How does an antibody grip a surface that mixes charge with grease? The helices at this site carry arginines and acidic side chains close to aromatic and aliphatic ones, and a binder has to pay for the water it strips from each polar group. Our target is a putative DNA-binding protein from Pseudomonadota with a ribbon-helix-helix domain.

Here is the target: MTSSRPVKRSLSLHGHRTSVSLEEEFWEAFRDIARDRGVALNALAAEIDESRGMDSGLASAIRLYVLRHYRQRA

And here is the starting antibody Fv: VH: QVQLQQPGAELVKPGASVKLSCKASGYTDLFAYVNWVKQRPGQGLEWIGNVFGLYGVKNYNEKFKNKATLTVDTSSSTAYMQLSSLTSDDSAFYYCVRQERSNREYWGQGTLVTVSA VL: EIVMTQAAPSVPVTPGESVSISCRSSKSLKDSDGETQLNWFLQRPGQSPQLLIYRVSNRASGVPDRFSGSGSETAFTLRTSRVEAEDVGVYYCMQTLENPYTFGSGTKLELK

Predicted complex (target, then binder):
Amino acid sequence: MTSSRPVKRSLSLHGHRTSVSLEEEFWEAFRDIARDRGVALNALAAEIDESRGMDSGLASAIRLYVLRHYRQRA
Amino acid sequence: QVQLQQPGAELVKPGASVKLSCKASGYTDLFAYVNWVKQRPGQGLEWIGNVFGLYGVKNYNEKFKNKATLTVDTSSSTAYMQLSSLTSDDSAFYYCVRQERSNREYWGQGTLVTVSA
Amino acid sequence: EIVMTQAAPSVPVTPGESVSISCRSSKSLKDSDGETQLNWFLQRPGQSPQLLIYRVSNRASGVPDRFSGSGSETAFTLRTSRVEAEDVGVYYCMQTLENPYTFGSGTKLELK
Repeated sequence: MTSSRPVKRSLSLHGHRTSVSLEEEFWEAFRDIARDRGVALNALAAEIDESRGMDSGLASAIRLYVLRHYRQRA
Repeated sequence: QVQLQQPGAELVKPGASVKLSCKASGYTDLFAYVNWVKQRPGQGLEWIGNVFGLYGVKNYNEKFKNKATLTVDTSSSTAYMQLSSLTSDDSAFYYCVRQERSNREYWGQGTLVTVSA
Repeated sequence: EIVMTQAAPSVPVTPGESVSISCRSSKSLKDSDGETQLNWFLQRPGQSPQLLIYRVSNRASGVPDRFSGSGSETAFTLRTSRVEAEDVGVYYCMQTLENPYTFGSGTKLELK
């Protein structure tokens, strides 16, 4: 059904544009979490970006965040 | 239901520091944000900052960056705000606010900080 | 910093009336995902604030359906139909689009 290919998604972090390549299901889940938590999408992305280690890119950090969120079953 | 316990009042001297606590009862969500809000008696509301509990990322209102220090102890479900170099302008109610969902957030009853010689 | 303006500091009402409270922002509160980050709170006398409406028009858990919100990007309205005594207090709008999050100055709903 949904394409498994990553797609470039636009974000604004700290006032500048950036992009991440995310599969549709991860992107949709990320947007759903931001909405459900009452947090602006760019703000959530910036916090994930700030917390990630130097070994991972932003796309990987977002995927891990999404996974952790759904594993908690909040 | 989550409830937030804050001490009712703190009386402190100018120049001192105070550390305000906000303890959540029961199990709480690691993905929640804890916000702090100032309200001088009979006046409006000011956002001080927040902490994202999962990663410990802190966001401060620049106005309070040198006044407030925010921390969270996830093992005890307690958030803290330390106010430093207290002056009479710091006398106010200070609320903690736990935002777990966009449709559900919990407010403590506030701590009245009185700065008096 | 986004300035939130509530032009009316108070609104006198009679129980059973419908009332509207206005709020304007100095810039659009619409985020990159198309969500508008505007919330409404009620602070009853002697109590902490309570969330009423989130993202312009959605009622928070436990809020009576006589409360509704509307608006677009920079101009917002909270409406309560059939005002009850428990609705007395100060109403604040708040933006959560960007740091620092900011509140309006409040509009006090008073019984005549």

The structures and binding outcomes we discuss are all computed predictions, with none measured at the bench. Numbering runs sequentially along each chain, and I call antibody residues heavy or light. Each mutant is compared with the parent sequence, meaning the best design so far.

We begin with D to N at position 29 of the heavy chain. Following this substitution, predicted binding is greatly reduced. In the parent, this CDR-H1 aspartate forms a salt bridge with target R37 and a hydrogen bond to target Q72. The mutant has no reliable pose to inspect, but asparagine is nearly the same shape, so I suspect the missing charge.

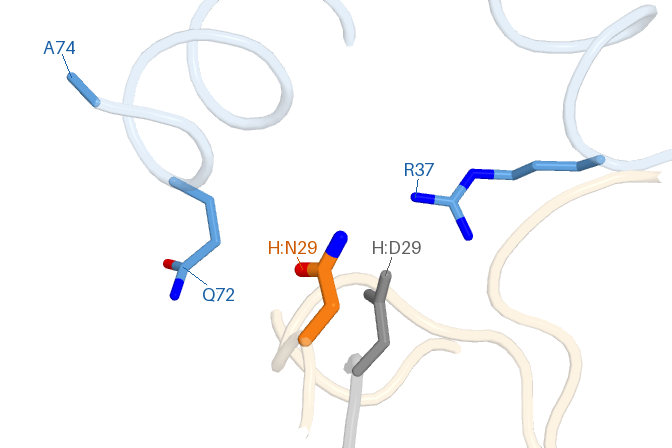
Heavy D to N at position 29 beside target R37 and Q72, with the old side chain gray, the new one orange and the target blue. The close-ups each come from a single predicted structure, whose polar contacts are dashed; the text follows the consensus of the predictions, so the two can differ.

With D to S at position 29 of the heavy chain, the antibody is predicted to bind far less tightly. Serine only grazes target R37, and both the salt bridge and the bond to target Q72 are gone. A small, neutral hydroxyl seems a poor substitute for a carboxylate.

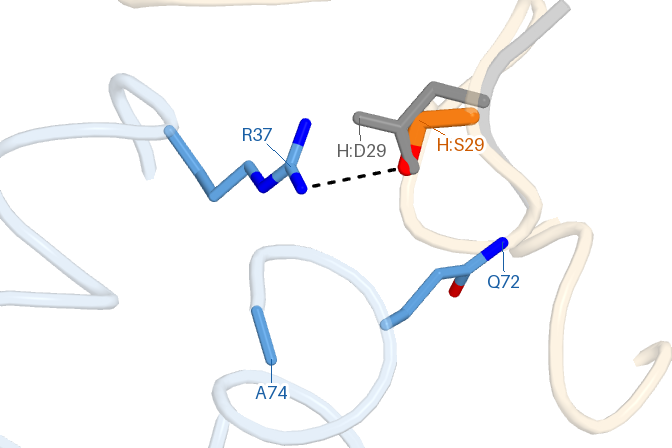
Heavy D to S at position 29, with target R37 and Q72.

Now take L to M at heavy position 30 and S to N at light position 32. The predicted outcome is no real change in binding. Methionine rests against target Q72, which leucine hardly reached, and its backbone hydrogen-bonds there. Asparagine keeps serine's hydrogen bond to target N42. These conservative changes appear tolerated, and we keep the parent.

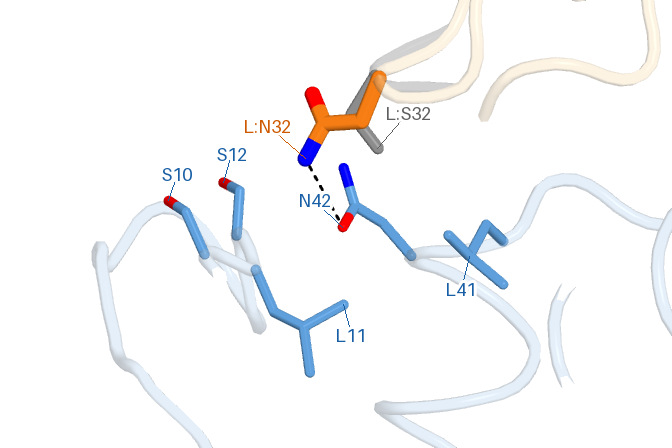
Light S to N at position 32, with target S10, L41 and N42.

The next mutant changes the heavy chain: F to L at position 31, A to I at 32, Y to T at 33 and R to Y at 101. It should, by prediction, bind far less avidly than the parent sequence. In the parent, heavy F31 lies against target Y65, R68, H69 and Q72, and heavy Y33 against target V39 and E47, while heavy A32 and R101 sit near target R37. No dependable pose emerges. Losing the broad aromatic faces could explain this, though we cannot single out a substitution.

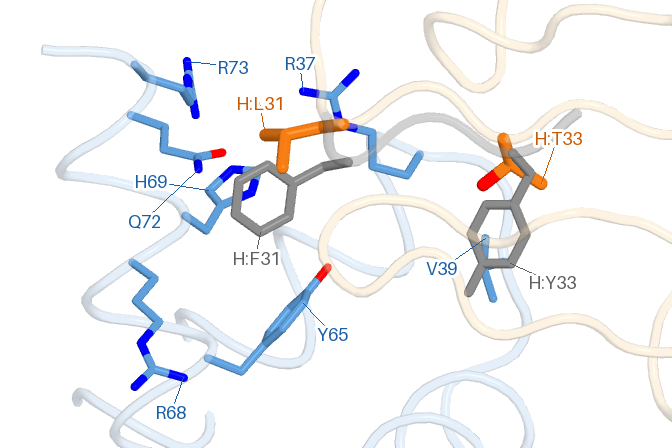
Heavy F to L at position 31 and Y to T at 33, with target V39, Y65, R68, H69 and Q72.

Consider D to Q at heavy position 29 with Y to K at heavy position 33. The computed verdict is sharply reduced binding. Glutamine cannot form a salt bridge with target R37, and lysine replaces the ring that covered target V39 and E47. Lysine might in principle pair with that glutamate, but there is no trustworthy pose to show it.

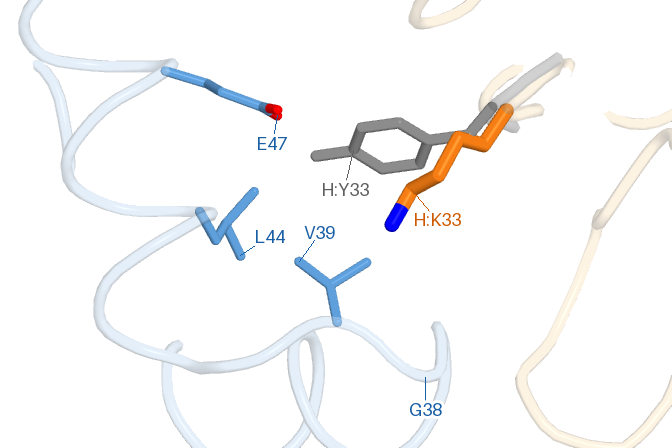
Heavy Y to K at position 33, laid onto the earlier design's pose, with target V39, L44 and E47.

Next come Y to Q at heavy position 55 and R to W at light position 55. On this prediction, they make binding weaker. Glutamine stays against target S51 but loses tyrosine's contact with target Y65. In CDR-L2, tryptophan covers target R35, G38 and V39, removing a clash of like charges but also arginine's hydrogen bond to the backbone of target R35. The lost contacts may outweigh the new ones.

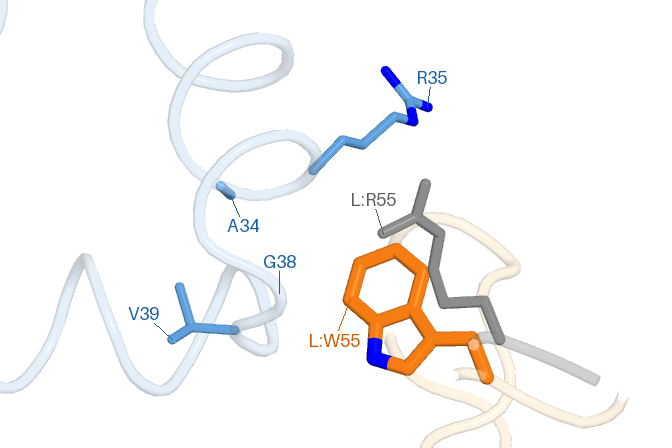
Light R to W at position 55, with target R35, G38 and V39.

Following F to I at heavy position 31 and E to Y at heavy position 100, predicted binding falls steeply. Heavy E100 bonds to target R37 through its backbone, which tyrosine could in principle do too, whereas isoleucine cannot reproduce the flat ring of heavy F31. That ring is again a suspect, but with paired changes and no credible pose, the case stays open.

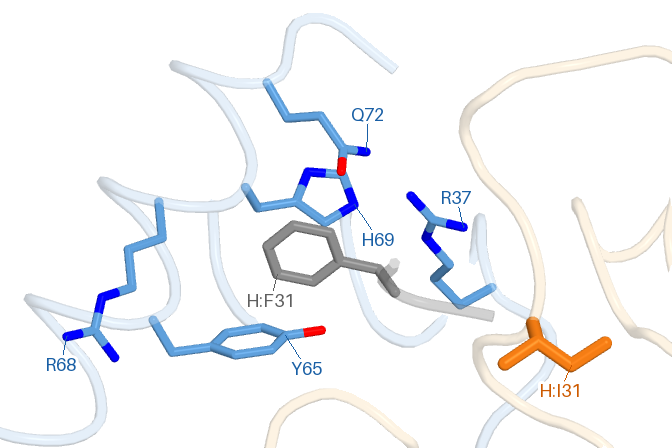
Heavy F to I at position 31, laid onto the earlier design's pose, with target Y65, R68, H69 and Q72.

With R to S at heavy position 101, the modelled antibody appears to bind about as tightly. The CDR-H3 arginine sits close to the like charge of target R37, while serine merely brushes target D36 and R37. Removing that repulsion seems to achieve little by itself, and the parent stays.

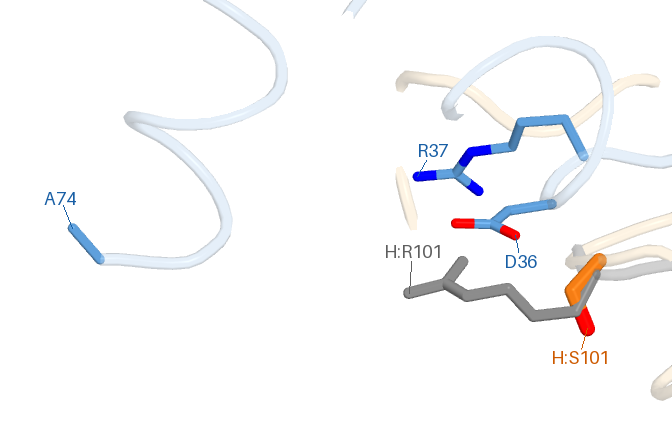
Heavy R to S at position 101, with target D36 and R37.

We turn to D to Y at light position 33. The predicted outcome is a gain in binding. This CDR-L1 aspartate lay against target L41 and formed a salt bridge with target R31. Tyrosine gives up the bridge, spreads over target W27, L41 and N42, and hydrogen-bonds to target N42 and the backbone of target S10. Its own backbone bonds to target R31. A ring with a polar tip apparently suits this partly hydrophobic patch better than a charge does. This mutant becomes the parent sequence.

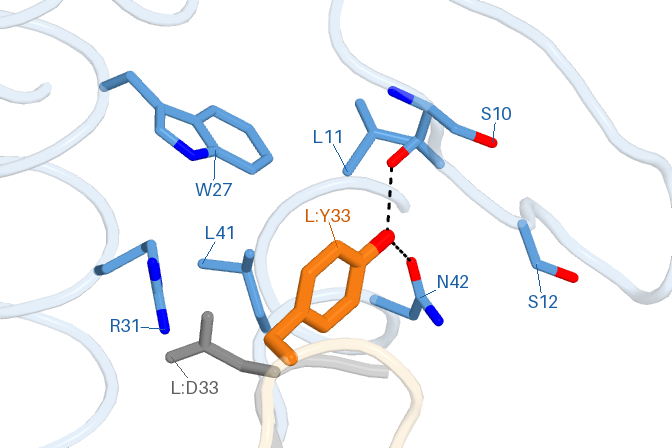
Light D to Y at position 33, with target S10, W27, R31, L41 and N42.

The mutant with V to N at heavy position 57 and E to D at heavy position 100 is expected to bind far less avidly than the parent sequence. Valine lay against target E47 and E50, and the glutamate's backbone bonded to target R37. Both changes look modest, and without a reliable pose the contacts do not explain so large a loss.

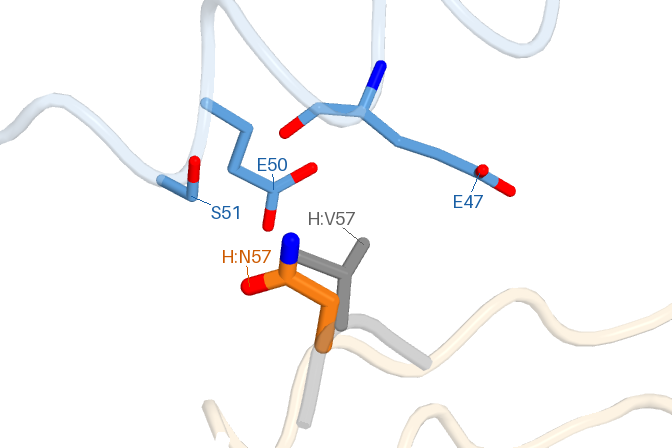
Heavy V to N at position 57, laid onto the earlier design's pose, with target E47, E50 and S51.

Now we have F to W at heavy position 52 and Q to F at light position 37. The computed verdict is improved binding. In CDR-H2, tryptophan keeps phenylalanine's contacts with target L44, E47 and Y65 and also reaches target I48. Light F37 covers target G38, V39 and A40, where glutamine met only the alanine. Both plausibly bury more nonpolar surface, although heavy Y55 and V57 shed some contacts. We cannot divide the credit, and both substitutions enter the parent.

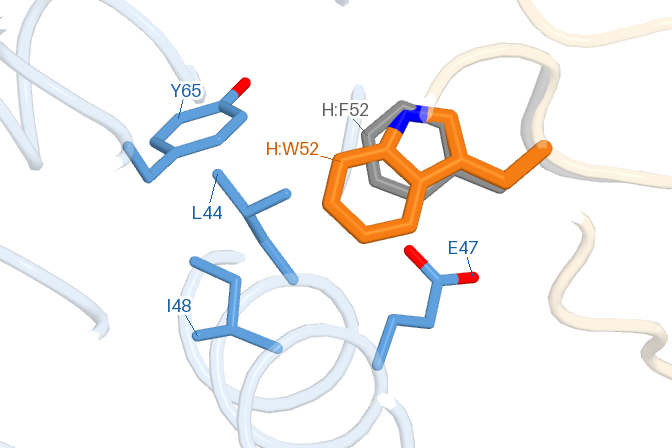
Heavy F to W at position 52, with target L44, E47, I48 and Y65.

Staying with the heavy chain, take L to Y at position 54, Y to S at 55, R to Y at 101 and S to K at 102. On this prediction, the set makes binding stronger. Heavy Y54 retains leucine's contact with target Y65 and takes over the hydrogen bond that heavy Y55 had been making to target R68. Heavy S55 now hydrogen-bonds to target S51.

In CDR-H3, heavy Y101 lies against target D36, R37, H69 and R73, where arginine faced like charges. Heavy K102 keeps a backbone bond to target D36, but loses serine's side-chain bonds and brings its charge near target R73. The new rings may well drive the gain, though none is tested alone. The whole set is carried forward.

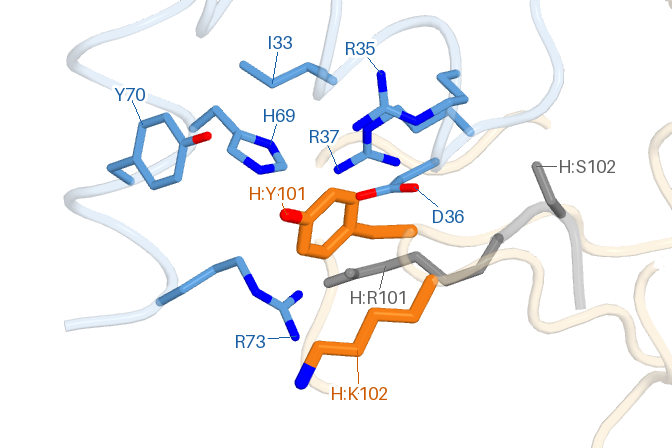
Heavy R to Y at position 101 and S to K at 102, with target D36, R37, H69 and R73.

Following D to Q at heavy position 29 and Q to D at heavy position 99, predicted binding is greatly reduced. Both original residues held target R37, one by its charge and the other by a hydrogen bond to its backbone. Neither replacement makes a lasting contact, and the pose shifts. An aspartate at the new position does not appear to make up for the one removed.

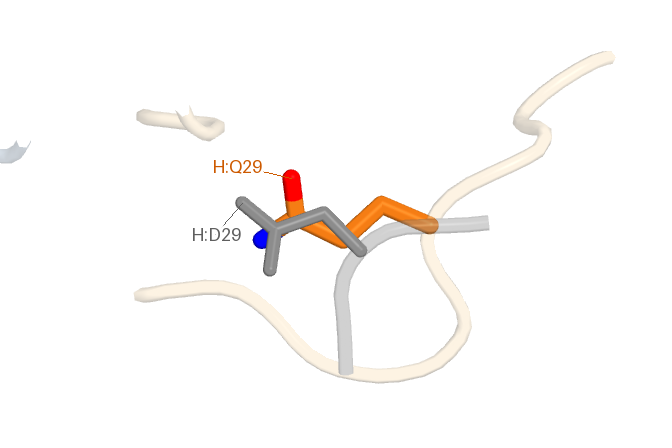
Heavy D to Q at position 29, with the old binder laid onto the new pose and no target residue close enough to draw.

With Y to F at heavy position 101, the antibody is predicted to bind about as tightly. Phenylalanine loses the contact with target D36 but still lies against target R37, H69 and R73. The hydroxyl therefore seems dispensable here. The parent keeps its tyrosine.

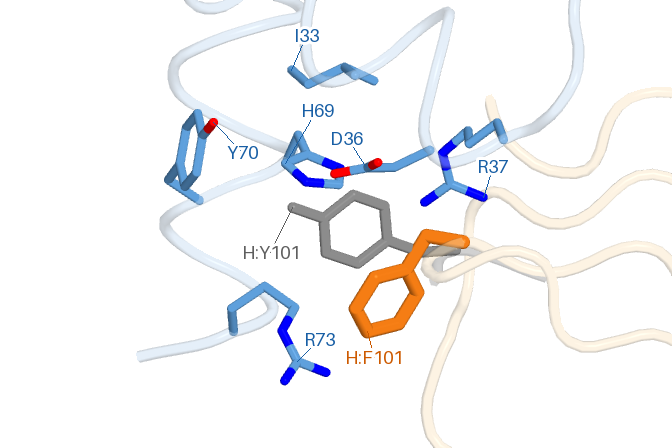
Heavy Y to F at position 101, with target D36, R37, H69 and R73.

Next we combine Y to A at heavy position 33 with three light substitutions: D to S at position 31, Y to I at 33 and R to Q at 55. The predicted outcome is a large loss of binding. Heavy A33 lets go of target V39 and E47. Light I33 meets target R31, R35 and L41, but loses target W27 and tyrosine's hydrogen bonds. Light Q55 preserves the bond to the backbone of target R35, and light position 31 had little contact to lose. The missing tyrosines are the likeliest explanation.

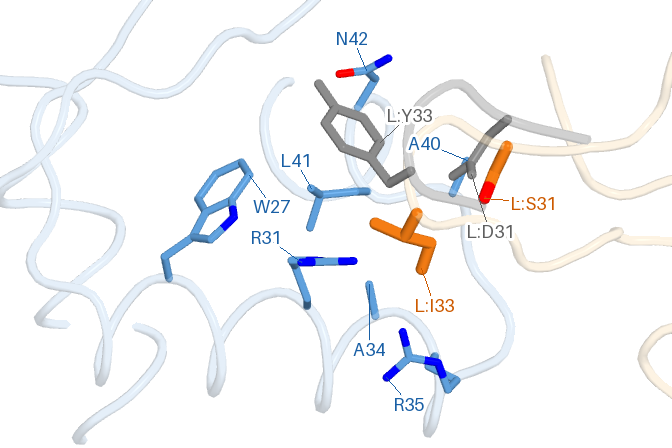
Light Y to I at position 33 and D to S at 31, with target W27, R31, R35, L41 and N42.

Another mutant has D to E at heavy position 29, R to Y at heavy 104, Y to F at light 33 and F to Y at light 37. It is expected to bind less avidly than the parent sequence. Glutamate keeps the salt bridge to target R37 but loses the bond to target Q72. Light F33 packs as before, without the side-chain bonds to target S10 and N42. Light Y37 covers the same loop, and heavy position 104 stays out of contact. The lost hydrogen bonds may be the cost, though their shares are unknown.

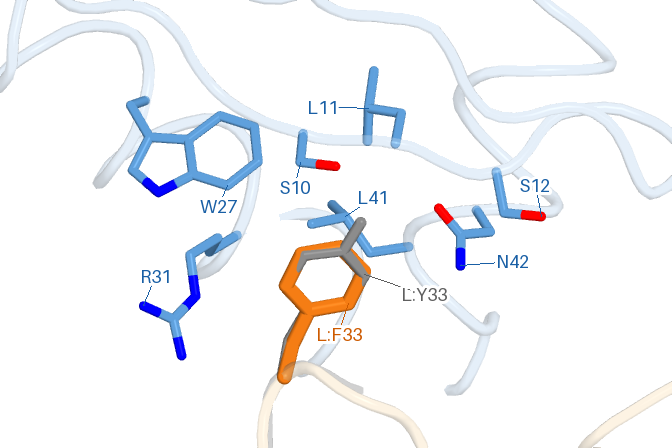
Light Y to F at position 33, with target S10, W27, L41 and N42.

Now take D to T at heavy position 29, Y to D at heavy 101, N to K at heavy 103 and T to Y at light 96. The computed verdict is much reduced binding. Heavy T29 scarcely reaches target R37, and heavy D101 gives up the ring's packing without gaining a salt bridge. Heavy K103 loses the backbone bond to target D36, and light Y96 loses threonine's bond to the backbone of target G38. Any of these could contribute.

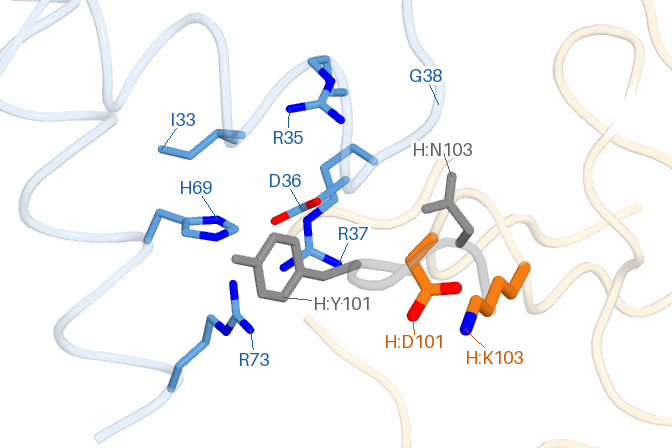
Heavy Y to D at position 101 and N to K at 103, with target D36, R37, H69 and R73.

Consider D to W at heavy position 29. On this prediction, it makes binding far weaker. Tryptophan finds no stable contact to replace those with target R37 and Q72, and hydrogen bonds elsewhere disappear too. Even with the rest of the interface improved, this position seems to need its negative charge.

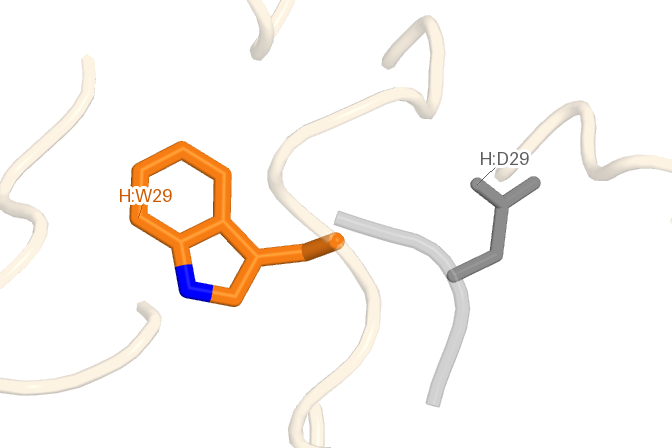
Heavy D to W at position 29, with the old binder laid onto the new pose and no target residue close enough to draw.

That leaves the current parent as our best design, with a well-defined modelled interface and far better predicted binding than the start. It carries heavy W52, Y54, S55, Y101 and K102, and light Y33 and F37.

Its sequence is: VH: QVQLQQPGAELVKPGASVKLSCKASGYTDLFAYVNWVKQRPGQGLEWIGNVWGYSGVKNYNEKFKNKATLTVDTSSSTAYMQLSSLTSDDSAFYYCVRQEYKNREYWGQGTLVTVSA VL: EIVMTQAAPSVPVTPGESVSISCRSSKSLKDSYGETFLNWFLQRPGQSPQLLIYRVSNRASGVPDRFSGSGSETAFTLRTSRVEAEDVGVYYCMQTLENPYTFGSGTKLELK

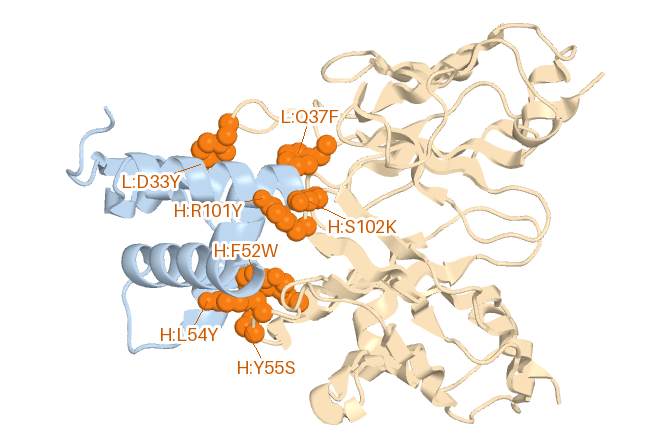
The whole final complex, with the target pale blue, the binder pale orange and the side chains that differ from the start as orange spheres.

So what does this target want? The predictions favor an aspartate at heavy 29, facing target R37 and Q72, and a tyrosine at light 33, with its ring on target W27 and L41 and its hydroxyl free to hydrogen-bond. Single substitutions support both choices.

On evidence from combined changes, they also favor aromatic cover: heavy F31 and Y33, heavy W52 and Y54 around target Y65, and light F37 over the loop from target G38 to A40. At heavy 101, tyrosine and phenylalanine serve about equally. Around these rings, the favored design keeps hydrogen bonds from heavy S55, Q99 and N103 and from light R55 and T96.

Above all, the predictions argue against neutralizing heavy 29, and more tentatively against replacing the interface rings with small or aliphatic side chains. Judge each salt bridge by its surroundings, because the modelled interface depends on the one to target R37, yet improves when the one to target R31 gives way to a tyrosine.